# Fitting an antibody to a charged, helical face of an anti-sigma factor

How can an antibody grip a surface where glutamates and lysines lie among aromatic and aliphatic side chains? It has to cover the greasy groups without leaving the nearby charges stripped of water and unpaired. That is the problem at this mostly helical site on an anti-sigma factor from a Chitinophagales bacterium.

Target sequence: MTKTITQDNLIRYIYNELSAEEASLIEEALKADWESKELYEQLLDSKSQLDKVALQPKKILIDTILAYSRDTAPMEHSL

Starting antibody Fv: VH: EVQLEQSGAELMKPGASVKISCKATGYTFSRTFMEWIKQRPGHSLEWIGEILPLIGLIYYNEKVKGKVTFTADASSNTAYMQLSSLTSEDSAVYYCARLRTMYHYWGQGTTLTVSS VL: DIELTQSPATLSVTPGDSVSLSCRASQSVSNRLHWYQQKSHESPRLLIKYTSESVSGIPSRFSGSGSGTDFTLSINSVETEDFGVYFCQQMITNPATFGGGTKLDIK

Backbone model:
Amino acid sequence: MTKTITQDNLIRYIYNELSAEEASLIEEALKADWESKELYEQLLDSKSQLDKVALQPKKILIDTILAYSRDTAPMEHSL
Amino acid sequence: EVQLEQSGAELMKPGASVKISCKATGYTFSRTFMEWIKQRPGHSLEWIGEILPLIGLIYYNEKVKGKVTFTADASSNTAYMQLSSLTSEDSAVYYCARLRTMYHYWGQGTTLTVSS
Amino acid sequence: DIELTQSPATLSVTPGDSVSLSCRASQSVSNRLHWYQQKSHESPRLLIKYTSESVSGIPSRFSGSGSGTDFTLSINSVETEDFGVYFCQQMITNPATFGGGTKLDIK
């Protein structure tokens, strides 16, 4: 029975932050350990949700900044 | 709603090849492991292996290496299992399934009969 | 591969009886043991996940217990719709494996 890989290692794998050797170890663990597969699927779903929010946060952030600037314009110039 | 719809029953001769399809709807096909399971008449369930379409990650049960090939077509949300060099031992119902506890669904099964 | 041994192979009961079905693993599977029901000509249906966790849409008369290598599915007051074959499955390591099944028959 092999150990379950960590959430941090899977996140780094998903974002292509691992070396080829490290990525190969992750892939072997995913083929051997069902808990790791479950965690991997959960993280991929979470990333998909974050990608949807990322398509909107820039607009929302811009709108928030513009609203704040209208209410506090003198303070923004000094900062 | 998640659905796994499999291709219809097949009647094949020994030595032939067959490709069974599993069309997925209601979830993100490419980011989810798809499992394949065999059940011979009067026998228990036998896990054949799995594919994760996003990265092409495949595991075959050692008992079926050389017999089966998994592929997936993300554009049609369809997974495939090809069985080659058919024998009577391949006569069974074949299921595709999602076996993760958050999302647990089975296809309706595809009956394969191999007879001379 | 992890072997799962189910007993008994067949269990004949009268509706209203309470029964226990056994599944024993050849090595520890922690709590990663699941139970399925299969009726003739149907796909398996998940009854219990992670040894004892309930599944939405499954009657409360189904319950699971155990850990490590010894697991039990209990059915309180069997109903006629409960007759069929019951499988345990481990999903801790590849290959996933199933038990040989217990057939629940009317007496």

All structures and binding effects here are computed, and none is measured. Binder residues are marked HC (heavy chain) or LC (light chain) and numbered sequentially along each chain; unmarked residues are the target's. Each trial is compared with the reference, the best design so far, which is initially the starting Fv.

## HC Phe33→His + HC Ile58→Gly + LC Thr93→Tyr

May I ask whether these mutations are bad news for binding?

Yes, the prediction is very bad news. In the reference, HC Phe33 in CDR-H1 lies against Lys37 and Glu41, HC Ile58 grazes Lys31, and LC Thr93 hydrogen-bonds to the Ala32 backbone. The variant has no reliable pose, so its contacts cannot explain the loss.

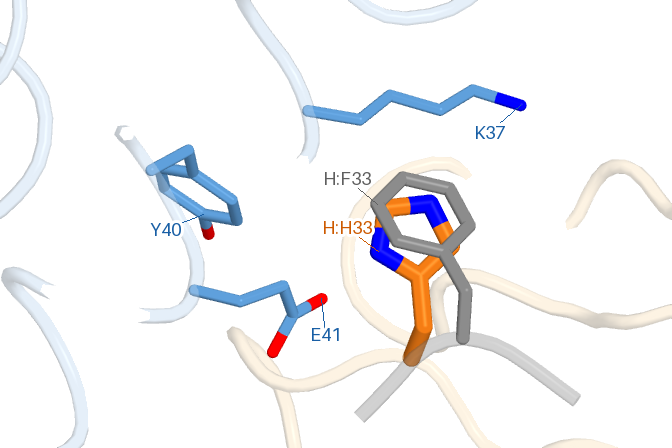
HC Phe33→His near Lys37, Tyr40 and Glu41, with the old side chain gray, the new one orange and target residues blue. In every panel, a dashed line is a polar contact in that particular model; the text follows the consensus of the predictions, so the two can differ.

## HC Leu57→Trp + LC Ile92→Met + LC Asn94→Leu

What is your best estimate: does this set strengthen, weaken or preserve binding?

It weakens binding greatly, by this estimate, and leaves the pose uncertain. HC Leu57 in CDR-H2 nestles against Glu27, Leu30 and Lys31, where tryptophan may be too bulky. In CDR-L3, LC Ile92 bonds to Trp34 through its backbone, while LC Asn94 hydrogen-bonds with Lys31, Ala32, Trp34 and Lys37. Leucine's side chain cannot form such bonds.

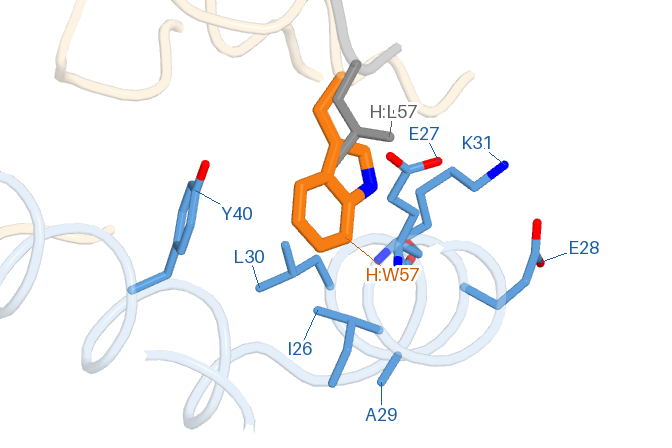
HC Leu57→Trp, overlaid on the reference pose, near Glu27, Leu30 and Lys31.

## HC Leu54→Phe + HC Leu99→Asp + LC Asn94→Ser

Is this combination deleterious to binding?

Yes, it is predicted to be severely deleterious. No dependable pose emerges. The mutations alter HC Leu54, which touches Leu44, and the hydrogen-bonding LC Asn94. They also put a charge at CDR-H3 position HC 99, beside Trp34, where shedding water could be costly.

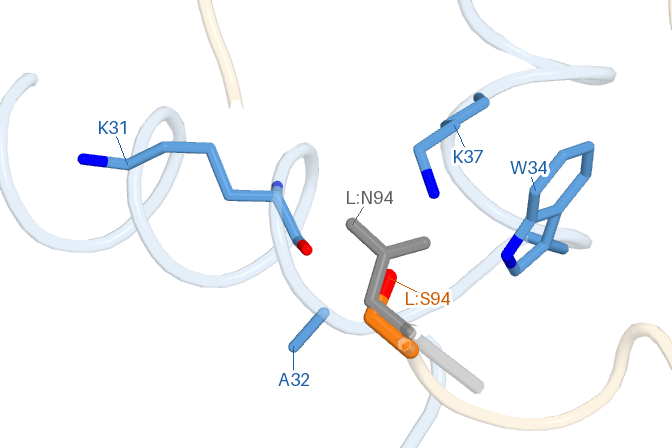
LC Asn94→Ser, overlaid on the reference pose, near Lys31, Ala32, Trp34 and Lys37.

## HC Leu52→Phe + HC Arg100→Asn + LC Ile92→Leu

If you tried these mutations, what would you anticipate?

An improvement in predicted binding, which makes this variant the reference. HC Phe52 in CDR-H2 spans Tyr40 and Leu44, where leucine reached only Tyr40. HC Arg100 paired with Glu41 but sat near the like charge of Lys37; asparagine hydrogen-bonds to Glu41 without that repulsion. HC Arg98 takes over the salt bridge, HC Tyr103 bonds to Asp45, and LC Leu92 keeps the backbone bond to Trp34. Broader packing and relieved repulsion may both help.

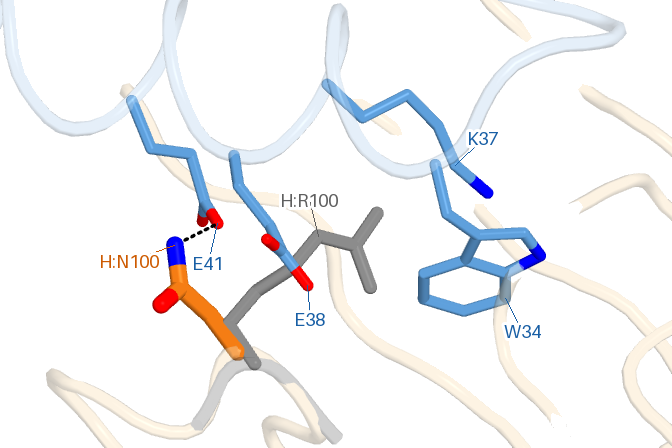
HC Arg100→Asn near Trp34, Lys37, Glu38 and Glu41.

## HC Phe33→Trp + HC Glu50→Asp + LC Arg32→Phe

Does this set leave affinity intact?

No, predicted affinity drops. HC Trp33 reaches Leu30, and the shorter HC Asp50 still pairs with Lys37, though without packing against it. In CDR-L1, however, LC Phe32 gives up arginine's salt bridge to Glu38 and its contact with Trp34. LC Leu92 also loses its backbone bond, and these losses plausibly outweigh the gains.

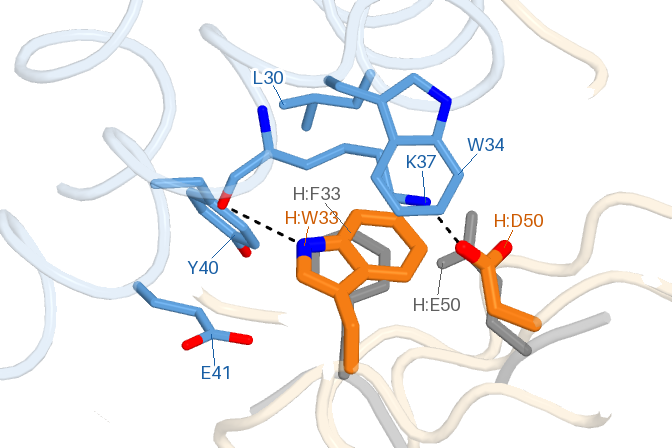
HC Phe33→Trp + HC Glu50→Asp near Leu30, Trp34, Lys37, Tyr40 and Glu41.

## HC Phe52→Leu + HC Leu99→Phe + LC Asn94→Thr

Is binding preserved in this variant?

Yes, it is essentially preserved in the prediction, and the reference stays. HC Leu52 lets go of Leu44, which HC Arg31 and HC Leu54 now cover, and HC Phe99 only brushes Trp34. LC Thr94 keeps the bonds to the Lys31 and Ala32 backbone, trading those to Trp34 and Lys37 for packing on Ala32 and Trp34. Gains and losses seem to cancel.

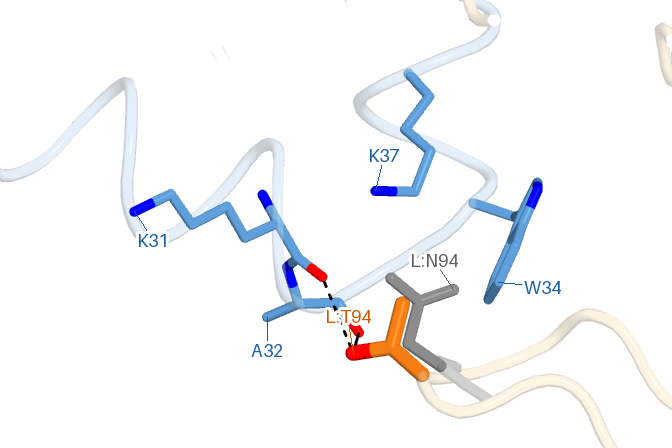
LC Asn94→Thr near Lys31, Ala32, Trp34 and Lys37.

## HC Phe33→Tyr + HC Tyr59→Pro + LC Arg32→Glu

Would you mind telling me whether these changes are bad news for binding?

Yes, a large loss is predicted. LC Glu32 replaces the salt bridge to Glu38 with a negative charge near Glu35, which probably repels. HC Pro59 in CDR-H2 retains little of tyrosine's packing on Lys31. HC Tyr33 gains a hydrogen bond to the Leu30 backbone but loses its own backbone bond to Glu41.

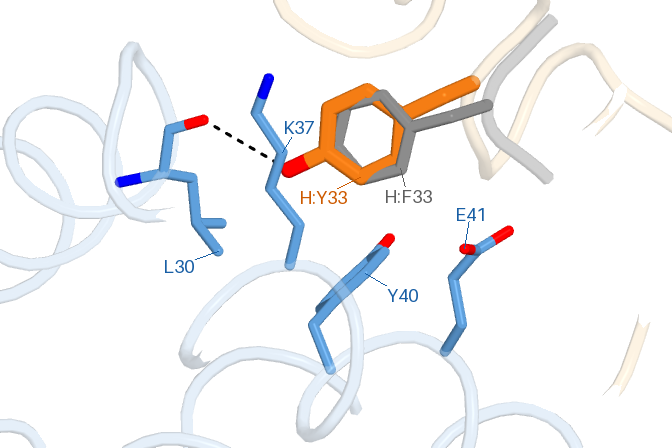
HC Phe33→Tyr near Leu30, Lys37, Tyr40 and Glu41.

## HC Glu50→Gln + LC Arg32→Tyr + LC Leu92→Asn

Would you estimate that this trio strengthens, weakens or preserves binding?

It weakens binding sharply, by this estimate. HC Gln50 and LC Tyr32 hydrogen-bond to Lys37 and Glu35, but the salt bridges to Lys37 and Glu38 are gone. LC Asn92 loses its hold on Trp34, and LC Asn94 its backbone pairing with Ala32. Neutral polar groups may be poor substitutes for these charges.

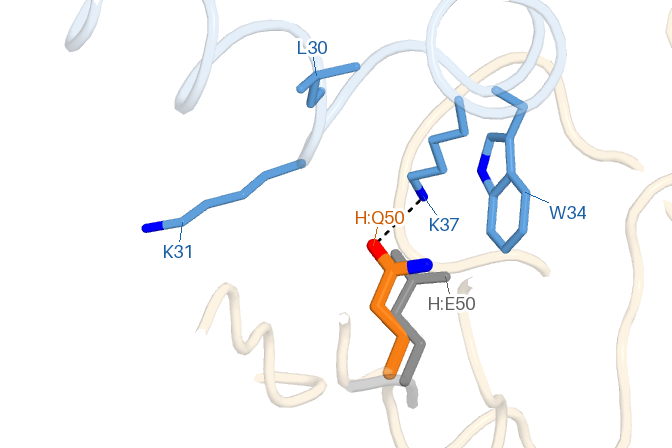
HC Glu50→Gln near Leu30, Lys31, Trp34 and Lys37.

## HC Ile55→Trp + HC Tyr103→Asn + LC Thr93→Leu

Are these mutations deleterious to binding?

Yes, strongly so in the prediction. In the reference, HC Ile55 rests on Tyr40, HC Tyr103 bonds to Asp45, and LC Thr93 skims Ala32 and Trp34. Tryptophan might crowd Tyr40, but without a trustworthy pose the cause stays open.

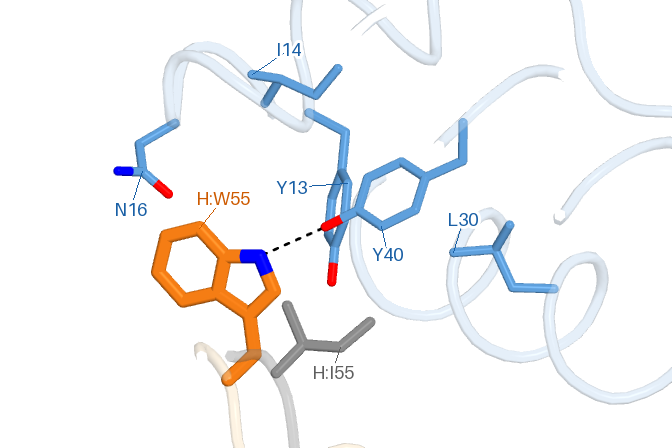
HC Ile55→Trp near Tyr13, Leu30 and Tyr40.

## HC Phe52→Pro + HC Tyr103→Phe + LC Tyr50→Leu

What would you expect from trying this combination?

A decline in predicted binding. None of the new residues touches the target steadily. Proline abandons the Tyr40 and Leu44 patch, while HC Phe103 and LC Leu50, in CDR-L2, lack the hydroxyls suited to bonding with Asp45 and Glu38. New packing by CDR-H1 apparently falls short of compensating.

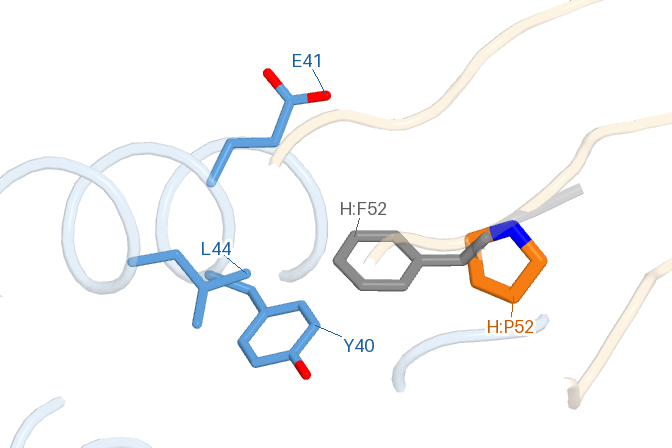
HC Phe52→Pro near Tyr40, Glu41 and Leu44.

## HC Leu99→Lys + LC Arg32→Ile + LC Tyr50→His

Does affinity come through these mutations intact?

No, predicted affinity falls steeply. The variant cannot be placed with confidence. Both light-chain partners of Glu38 are replaced, and a charge supplants the leucine that packs on Trp34; either change could be costly.

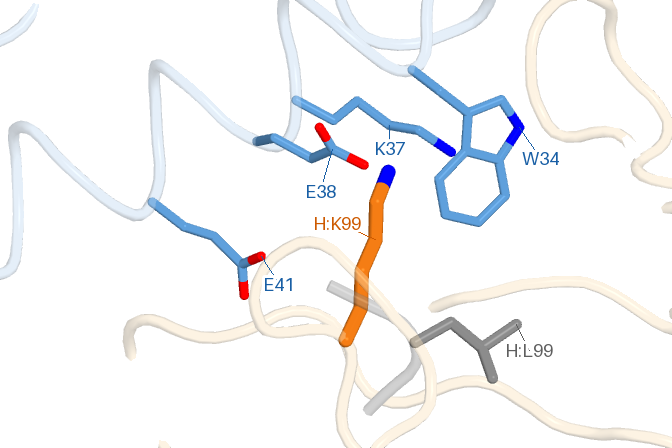
HC Leu99→Lys, overlaid on the reference pose, near Trp34, Lys37, Glu38 and Glu41.

## HC Tyr59→Leu + LC Arg32→Met + LC Leu92→Phe

Does this variant preserve binding?

No, modelled binding is greatly reduced. HC Leu59 still meets Lys31, but uncharged LC Met32 cannot form the salt bridge to Glu38. The pose shifts, and the backbone bonds from LC 92 to Trp34 and LC 94 to Ala32 disappear, suggesting that CDR-L3 has slipped.

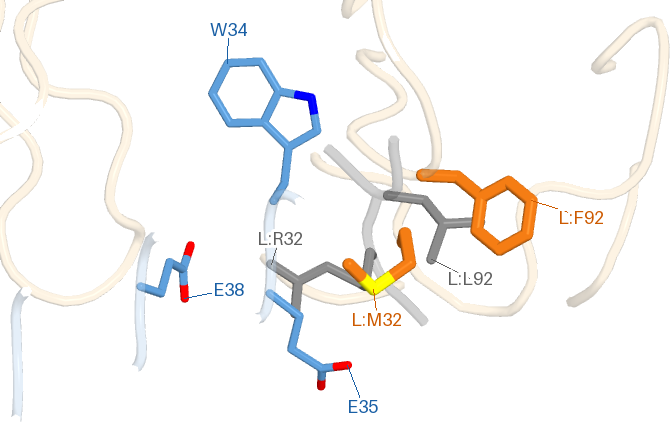
LC Arg32→Met + LC Leu92→Phe near Trp34, Glu35 and Glu38.

## HC Asn100→Pro + LC Arg32→Tyr + LC Leu92→Ile

If I may ask, is this set bad news for binding?

Yes, it is predicted to be very bad news, and no convincing pose is found. Proline cannot donate asparagine's hydrogen bond to Glu41 and may distort CDR-H3, while Glu38 again loses its arginine partner. Isoleucine is a less likely cause, since it bonds to Trp34 from LC 92 in the starting design.

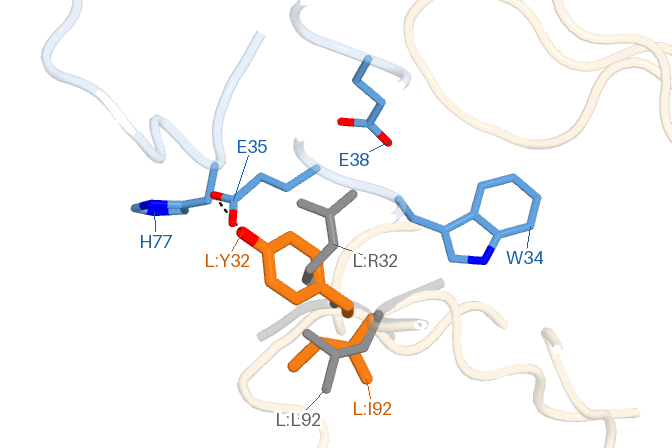
LC Arg32→Tyr + LC Leu92→Ile near Trp34, Glu35 and Glu38.

## HC Glu35→Ile + HC Tyr59→Asp + HC Arg98→Lys

By your estimate, do these changes strengthen, weaken or preserve binding?

They weaken it considerably, by this estimate. The original residues pack on Trp34, pack on Lys31 and pair with Glu41, respectively. Aspartate offers little surface for the hydrocarbon stem of Lys31, but the pose is too uncertain to single out a cause.

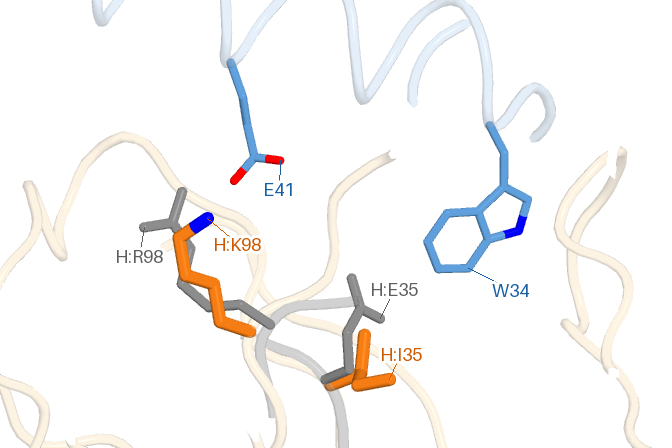
HC Arg98→Lys + HC Glu35→Ile, overlaid on the reference pose, near Trp34 and Glu41.

## HC Ile55→Val + HC Arg98→Pro + HC Tyr103→His

Is this trio deleterious to binding?

No, it is predicted to be neutral, so the reference stays. The smaller HC Val55 only grazes Tyr13 and Tyr40, and the CDR-H3 links to Glu41 and Asp45 vanish. Meanwhile HC Thr32 bonds to Glu41, HC Tyr59 bonds to the Glu27 backbone, and HC Leu54 meets Leu44. The lost links thus appear replaceable.

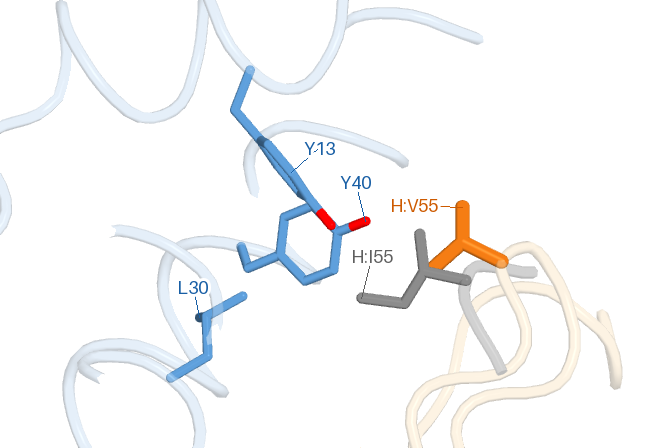
HC Ile55→Val near Tyr13, Leu30 and Tyr40.

## HC Tyr59→His + HC Leu99→Phe + LC Asn94→Thr

What outcome would you anticipate from these mutations?

An improvement in predicted binding, and this variant becomes the reference. HC His59 keeps the packing on Lys31 and adds a hydrogen bond to its backbone. HC Phe99 lies against Trp34, and LC Thr94 packs on Ala32 and Trp34 while retaining the backbone links. The CDR-H3 bonds to Glu41 and Asp45 are again lost. The same HC 99 and LC 94 mutations are neutral alongside HC Phe52→Leu, so the advantage over that variant may come from HC His59, from keeping HC Phe52, or from both.

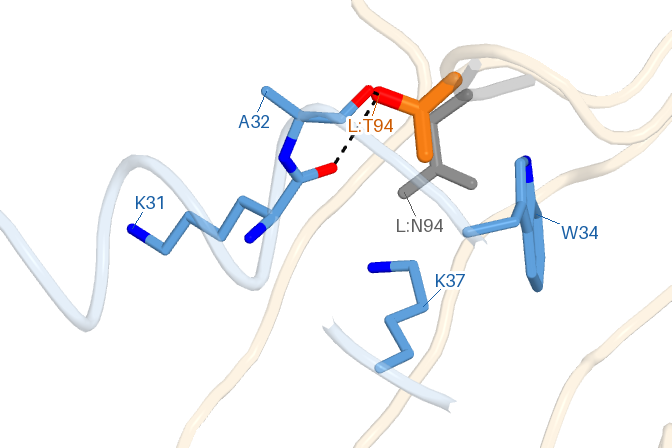
LC Asn94→Thr near Lys31, Ala32, Trp34 and Lys37.

## What does this target want from a binder?

The best design carries HC Leu52→Phe + HC Arg100→Asn + LC Ile92→Leu, followed by HC Tyr59→His + HC Leu99→Phe + LC Asn94→Thr. It is predicted to bind far better than the starting Fv, with a confidently modelled interface.

Final sequence: VH: EVQLEQSGAELMKPGASVKISCKATGYTFSRTFMEWIKQRPGHSLEWIGEIFPLIGLIHYNEKVKGKVTFTADASSNTAYMQLSSLTSEDSAVYYCARFNTMYHYWGQGTTLTVSS VL: DIELTQSPATLSVTPGDSVSLSCRASQSVSNRLHWYQQKSHESPRLLIKYTSESVSGIPSRFSGSGSGTDFTLSINSVETEDFGVYFCQQMLTTPATFGGGTKLDIK

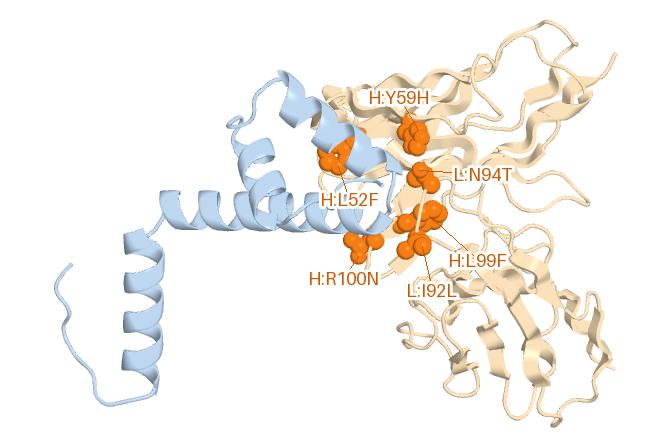
The final complex, with the target pale blue, the binder pale orange and side chains that differ from the start as orange spheres.

Since no mutation is tested alone, these preferences are inferences. The predictions favor enclosing Trp34 with largely nonpolar side chains, including HC Trp47, HC Phe99, LC Met91 and LC Ala96. They favor CDR-L3 hydrogen bonds to the backbone from Lys31 to Trp34, with leucine at LC 92 and threonine or asparagine at LC 94. On the heavy chain, they favor phenylalanine at HC 33 against Lys37 and Glu41, phenylalanine at HC 52 across Tyr40 and Leu44, aliphatic residues at HC 54, 55 and 57, and histidine at HC 59 beside Lys31.

The favored charges are HC Glu50 opposite Lys37 and LC Arg32 opposite Glu38, supported by LC Tyr50. Every variant replacing LC Arg32 fares worse, whereas the contacts of HC Arg98 and HC Tyr103 look dispensable. The predictions lean against charge at HC 99, positive charge near Lys37, negative charge near Glu35, tryptophan at HC 55 or 57, and proline at HC 52, 59 or 100.